# Tuning a minibinder against a Phytophthora RNase H-like domain protein

The target was a reverse transcriptase RNase H-like domain-containing protein from Phytophthora fragariae, possibly just one domain of it.

Target sequence: MLPDTSRPFHVVSDASDFAIGCALMQFDAEGRERVVSYQSRQMKPAEKNYPVHDKELLAMRYALIKFRVYLLGEQTFAVYTDHASLRTAMKSPHLSQRMARWLSFFAEYNCVVHYKPGKN

The binder was a 67-residue, three-helix miniprotein.

Starting sequence: QSEREERKELRELILELIEILQNGDNEESMEEVMERVKEFLKKYPHDGSDTKVIILEMLFEAVEKRQ

Predicted starting complex, target first:
Amino acid sequence: MLPDTSRPFHVVSDASDFAIGCALMQFDAEGRERVVSYQSRQMKPAEKNYPVHDKELLAMRYALIKFRVYLLGEQTFAVYTDHASLRTAMKSPHLSQRMARWLSFFAEYNCVVHYKPGKN
Amino acid sequence: QSEREERKELRELILELIEILQNGDNEESMEEVMERVKEFLKKYPHDGSDTKVIILEMLFEAVEKRQ
């Protein structure tokens, strides 16, 4: 599907123990959700040892990097993820340099995070 | 325009809190930034799903816990 820059995008991201993935999405004229682009890669060895919530943020970061040309700007877009990972990742009072870099990166984008429930 | 200024201030506050957590700061400067964050959150209604607001609130809590 070719992207329609006149319509808003949204992002779905997810992480497993072995891979991160993301999809850039739009709703078509009939209101159907369509995939514009899909990207994934295997976890690097060091990344496999990250806490679960850090893995989800890694996937979100990956999506923003890969889809930057569609997402960077003043227009707000939605990101759907399986966990409330942003709220959970900062349990420690000491901010790691990795997390500081990720938060600074996220602050450049105008997005809202919707928790996509993994179980009901 | 007002929304644009809100977003600019939000980003600036995030970066200032990150700097405090990374590099430390004197108590007077830290208190000034923390007061600005409190005033920002009162002044602008916000959705609990906004990524930058989530980041700001979490950084604020992290700075508070350091004292």

The site combined a largely hydrophobic patch on the target (L86, M90, L95, L103, A107), an exposed strand (N110 to H114) and a charged rim (E74, R87, E108). All structures and changes in binding here were computed, not measured. Each mutant was built on the template, meaning the best design so far, and compared with it. Mutations always refer to the binder.

## Helix 1, the loop and the hydrophobic patch

The first mutant combined E3T, Q22I and S49G. E3 had no steady contact, Q22 hydrogen-bonded to the backbone of target L95 and lay against A100, and S49 paired backbones with target V113. The substitutions reduced predicted affinity, and no reliable pose emerged. Isoleucine cannot make glutamine's side-chain hydrogen bond, and glycine may have loosened the loop, but this mutant could not separate those effects.

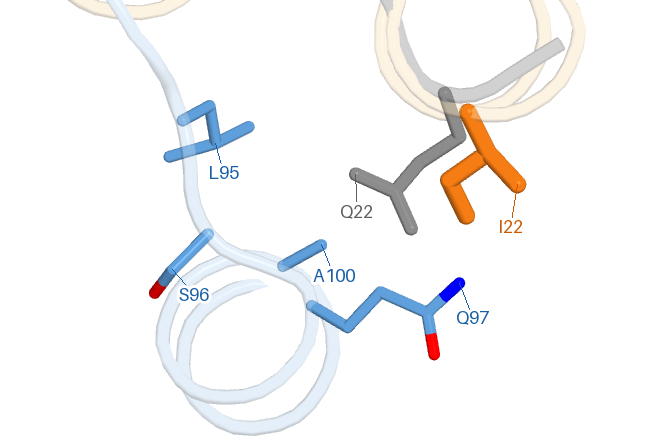
Q22I near target L95, S96, Q97 and A100, with the old side chain gray, the new one orange and target residues blue. The close-ups each come from a single predicted structure, whose polar contacts are dashed; the text counts only contacts that most of the models share.

Next came R4W, R11W and K65A. R4 and R11 formed salt bridges with target E74 and E108, respectively, while K65 had no lasting partner. Against the template, predicted binding was worse, and the binder's position became uncertain. Tryptophan has no positive charge to offer a glutamate, so the lost salt bridges were plausible causes.

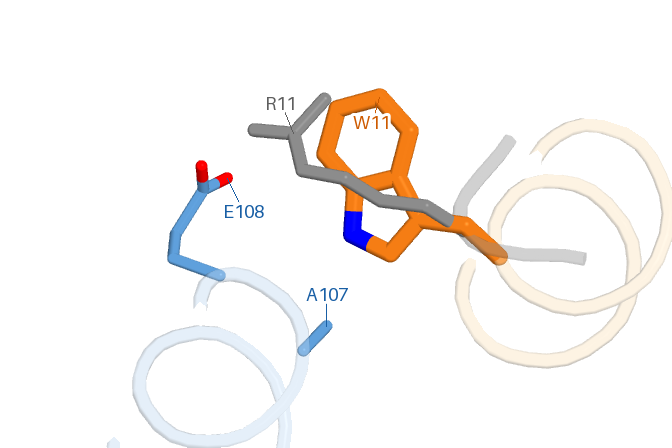
R11W beside target A107 and E108.

Another mutant joined R11W to G48Q and L59E. R11 paired with target E108, G48 grazed R87, and L59 rested on M90. This binder was predicted to hold the target more loosely, with no dependable placement. Besides removing a salt bridge, it put a charge against a hydrophobic surface, and either could have hurt.

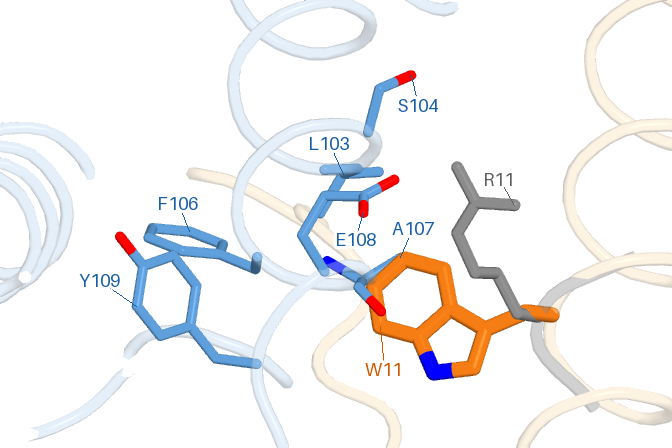
R11W laid onto the earlier design's pose, near target L103, S104, A107 and E108.

R4P and E61N replaced the arginine that bridged to target E74 and a glutamate with no steady contact. Given these mutations, binding was expected to diminish, and the complex could not be modelled with confidence. Proline removes the charge and may also have disturbed the start of helix 1.

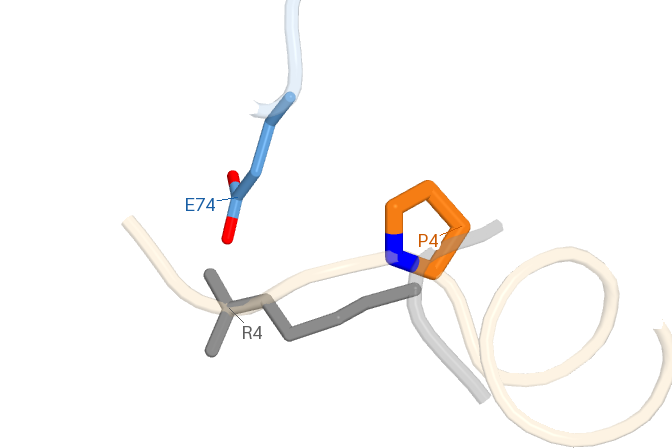
R4P beside target E74.

Consider L59F, a lone mutation of the leucine resting on target M90. Predicted affinity fell, and no convincing pose was found. Phenylalanine is also hydrophobic, so the likely trouble was shape: a large, rigid ring may not fit where leucine did.

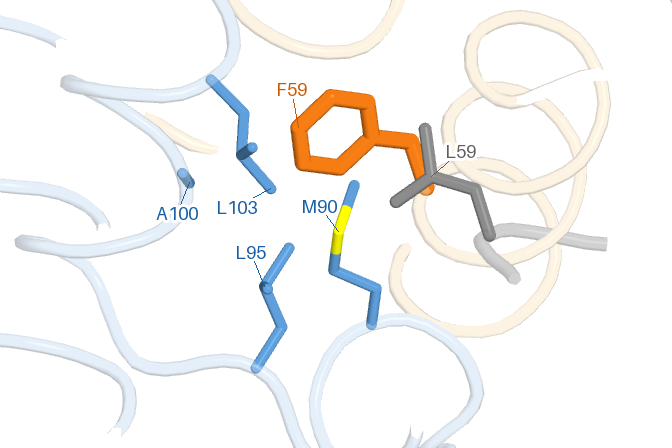
L59F among target M90, L95, A100 and L103.

I18T and S49T altered an isoleucine nestled against target L95 and L103 and the serine whose backbone paired with V113. The takeaway was that predicted binding deteriorated, leaving the docking unresolved. Threonine at 18 would bring a hydroxyl into a greasy spot, though extra branching at 49 might also have mattered.

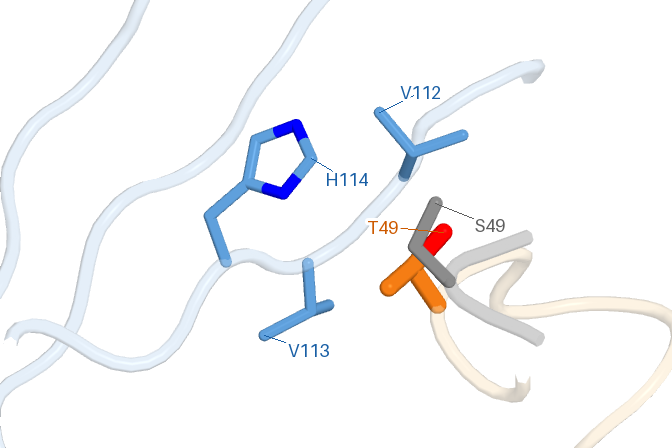
S49T alongside target V112, V113 and H114.

R4H and I18H changed the partner of target E74 and the isoleucine on L95 and L103. These substitutions lowered predicted affinity and gave no trustworthy pose. Histidine is shorter than arginine and mostly uncharged, yet more polar than isoleucine, so it may have suited neither position.

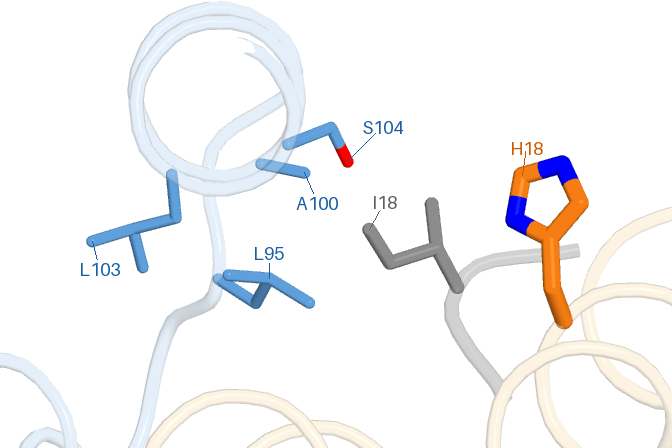
I18H among target L95, A100, L103 and S104.

Q22I was then tried alone, replacing the glutamine that reached the backbone of target L95 and touched A100. It scored worse than the template in predicted binding, again without a settled pose. This mutation was therefore enough to do harm by itself, perhaps because the spot favors a long side chain with a polar tip.

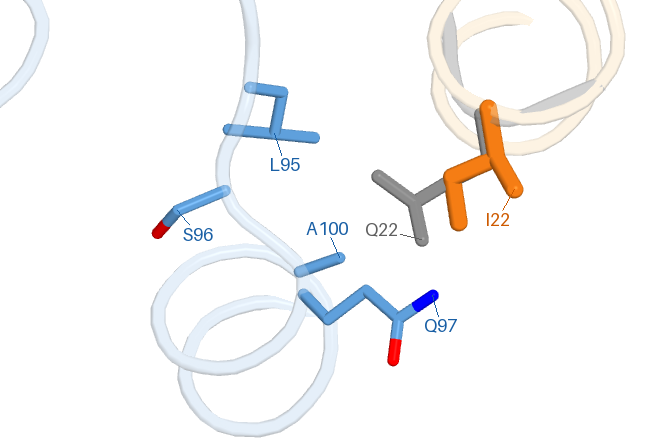
Q22I laid onto the earlier design's pose, near target L95, S96, Q97 and A100.

## The interface margins and the helical faces

E39D, in helix 2, and A62V, in helix 3, changed residues with no steady target contact. The mutant was predicted to bind more tightly and became the template. V62 now packed against target P93, binder R4 added packing against E74, and D39 stayed out of contact. Valine's extra bulk probably extended the hydrophobic interface, although neither mutation was tested alone.

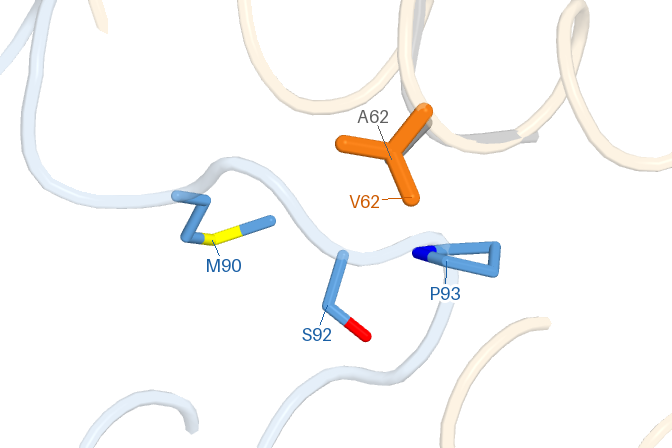
A62V near target M90, S92 and P93.

Q22L and K52Q followed. In this template, Q22 lay against target A100, while K52 packed on A107 and hydrogen-bonded to N110 and the backbone of Y109. Modelled binding was greatly diminished, with no credible pose. Glutamine is shorter than lysine and uncharged, so it may have missed those partners, while leucine removed the polar tip at 22.

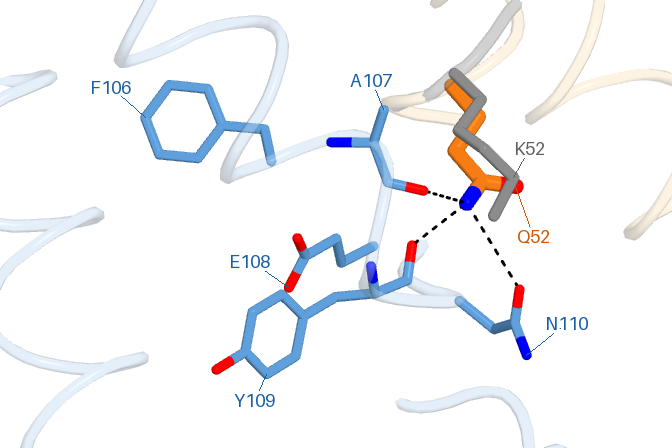
K52Q beside target F106, A107, E108, Y109 and N110.

Now take K52Q with E6D, which changed the same lysine against target A107, Y109 and N110, plus a glutamate lacking a regular partner. Predicted affinity dropped sharply, and the placement was again unreliable. As the mutation shared by two large losses, K52Q was the main suspect, though it was never isolated.

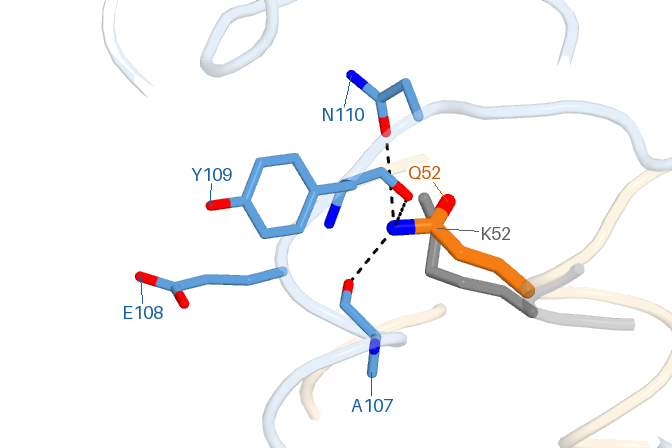
K52Q near target A107, E108, Y109 and N110.

I18L and I54S came next. I18 now touched target L95, A100, L103 and S104, and I54 lay against L86 and R87. Predicted binding deteriorated badly, and no firm pose remained. Small, polar serine would give up much of the packing at 54, but leucine's different branching at 18 could also have contributed.

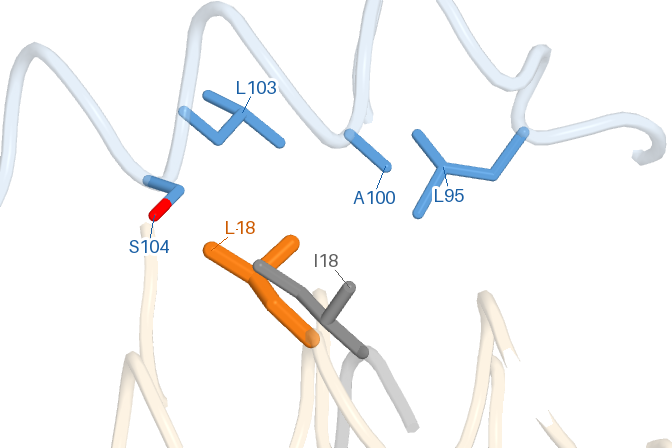
I18L among target L95, A100, L103 and S104.

## Helix 3 and the target's strand

T51I, M58I and E61N all fell in helix 3. T51 touched target L86 and C111 and hydrogen-bonded to the C111 backbone through both its own backbone and its side chain. M58 rested on M90, and E61 had no steady contact. The substitutions greatly enhanced predicted affinity, and this mutant became the template.

I51 kept the backbone pairing and packed against target F106, C111 and V113, giving up the side-chain hydrogen bond and the L86 contact. I58 spanned L86, R87 and M90, while N61 stayed out of contact. Elsewhere, binder S49 gained packing on V112, and R4 lost its packing on E74. Better filling of hydrophobic space at 51 and 58 was the likely explanation, but the credit could not be divided among the mutations.

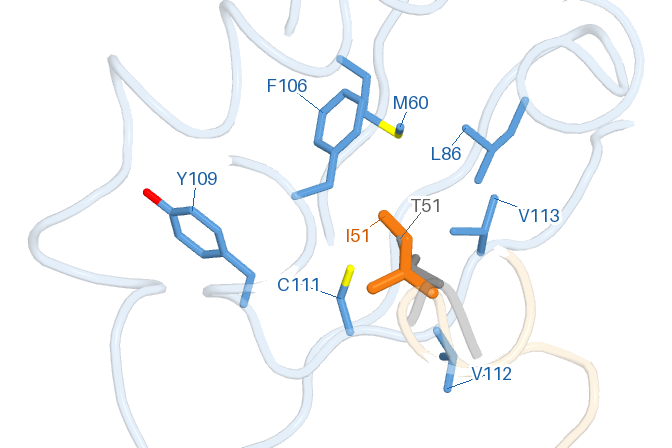
T51I among target residues including L86, F106, C111 and V113.

Q22D, I54T and I55V changed residues lying against target A100, against L86 and R87, and against L103, respectively. Compared with the template, predicted binding was far worse, and the pose was uncertain. All the replacements were smaller, and those at 22 and 54 added charge or polarity, so together they may have left the interface poorly packed.

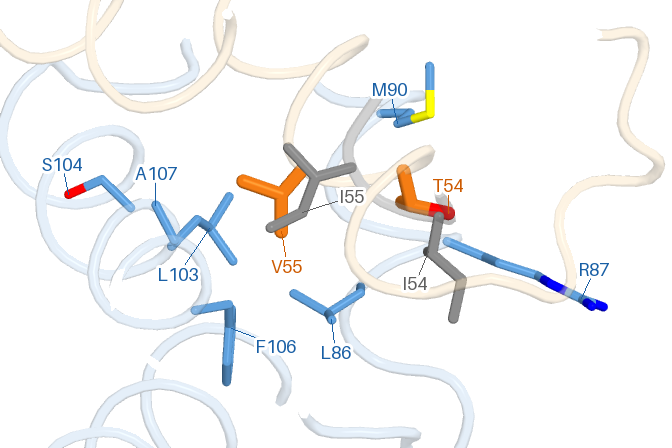
I55V and I54T near target residues including L86, R87, M90 and L103.

## Loops outside the contact surface

N26S changed a loop residue with no steady target contact. The mutant was predicted to bind about as well as the template, which was kept. S26 made no contact either. Elsewhere, binder I18 gained target S104, I54 gained V113, and G48 formed a backbone hydrogen bond to R87, while K52 lost its packing on A107 and L59 on L103. These shifts may simply have balanced out.

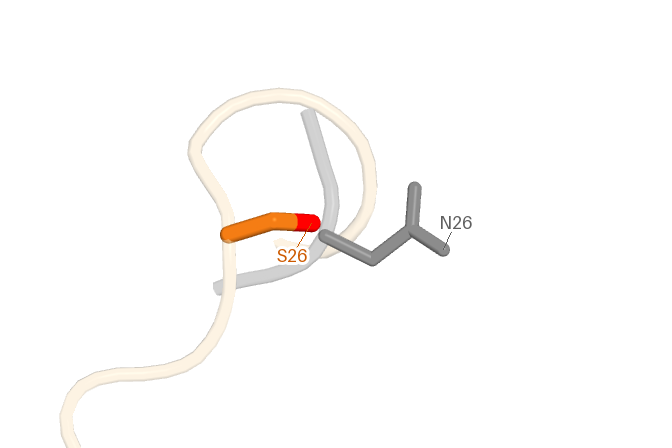
N26S, with no target residue close enough to draw.

Q1S changed the binder's N-terminal residue, which also had no steady contact. Binding was expected to improve, and the mutation was carried forward. S1 stayed off the target, and the only gain was binder I18 packing against S104. That contact had also appeared with N26S, so the contacts did not explain the result.

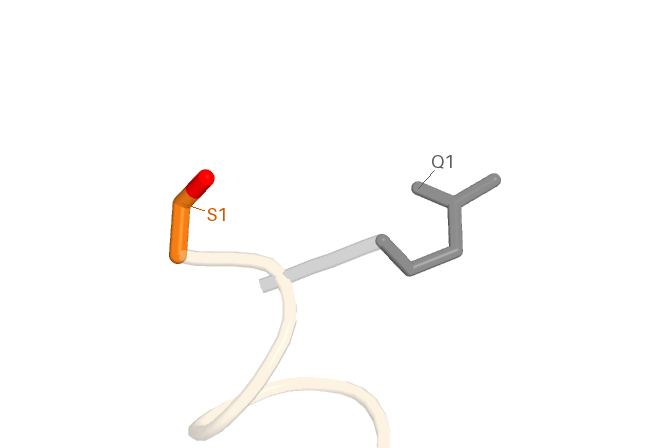
Q1S with the old binder laid onto the new pose, and no target residue close enough to draw.

## What the target wants from a binder

The best design carried Q1S, E39D, T51I, M58I, E61N and A62V. It was predicted to bind far better than the starting design, with a confidently modelled interface.

Final sequence: SSEREERKELRELILELIEILQNGDNEESMEEVMERVKDFLKKYPHDGSDIKVIILEILFNVVEKRQ

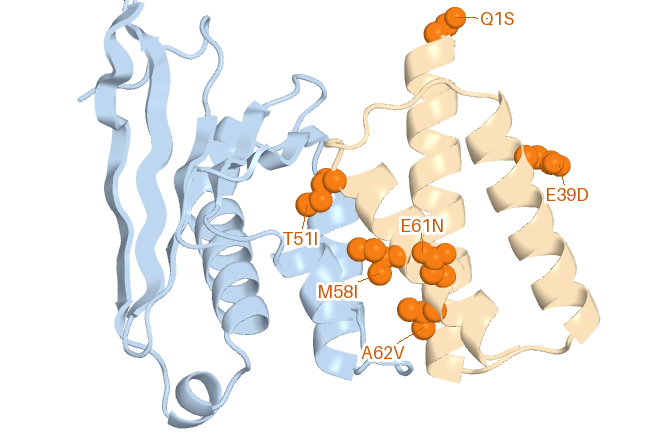
The final complex, with the target pale blue, the binder pale orange and side chains that differ from the start as orange spheres.

The predictions favored well-fitted aliphatic side chains at the center. Binder I18 and L59 covered target L95 and L103, I55 also met L103, and I54 and I58 lay over L86 and R87, with I58 reaching M90. Isoleucine at 51 sat against F106, C111 and V113. Valine at 62 also came with a predicted gain, although its contact with P93 was not a steady part of the final model.

Around that center, the predictions favored keeping the polar partners. Binder R4, R11 and E57 formed salt bridges with target E74, E108 and R87, Q22 reached the L95 backbone, and K52 bonded to Y109 and N110. The backbones of binder residues 49 and 51 paired with the target's strand.

The clearest things to avoid were phenylalanine at 59 and isoleucine at 22, each of which lowered predicted affinity alone. Evidence from combined mutations also argued against replacing R4, R11 or K52, and against putting smaller or more polar side chains on the hydrophobic patch.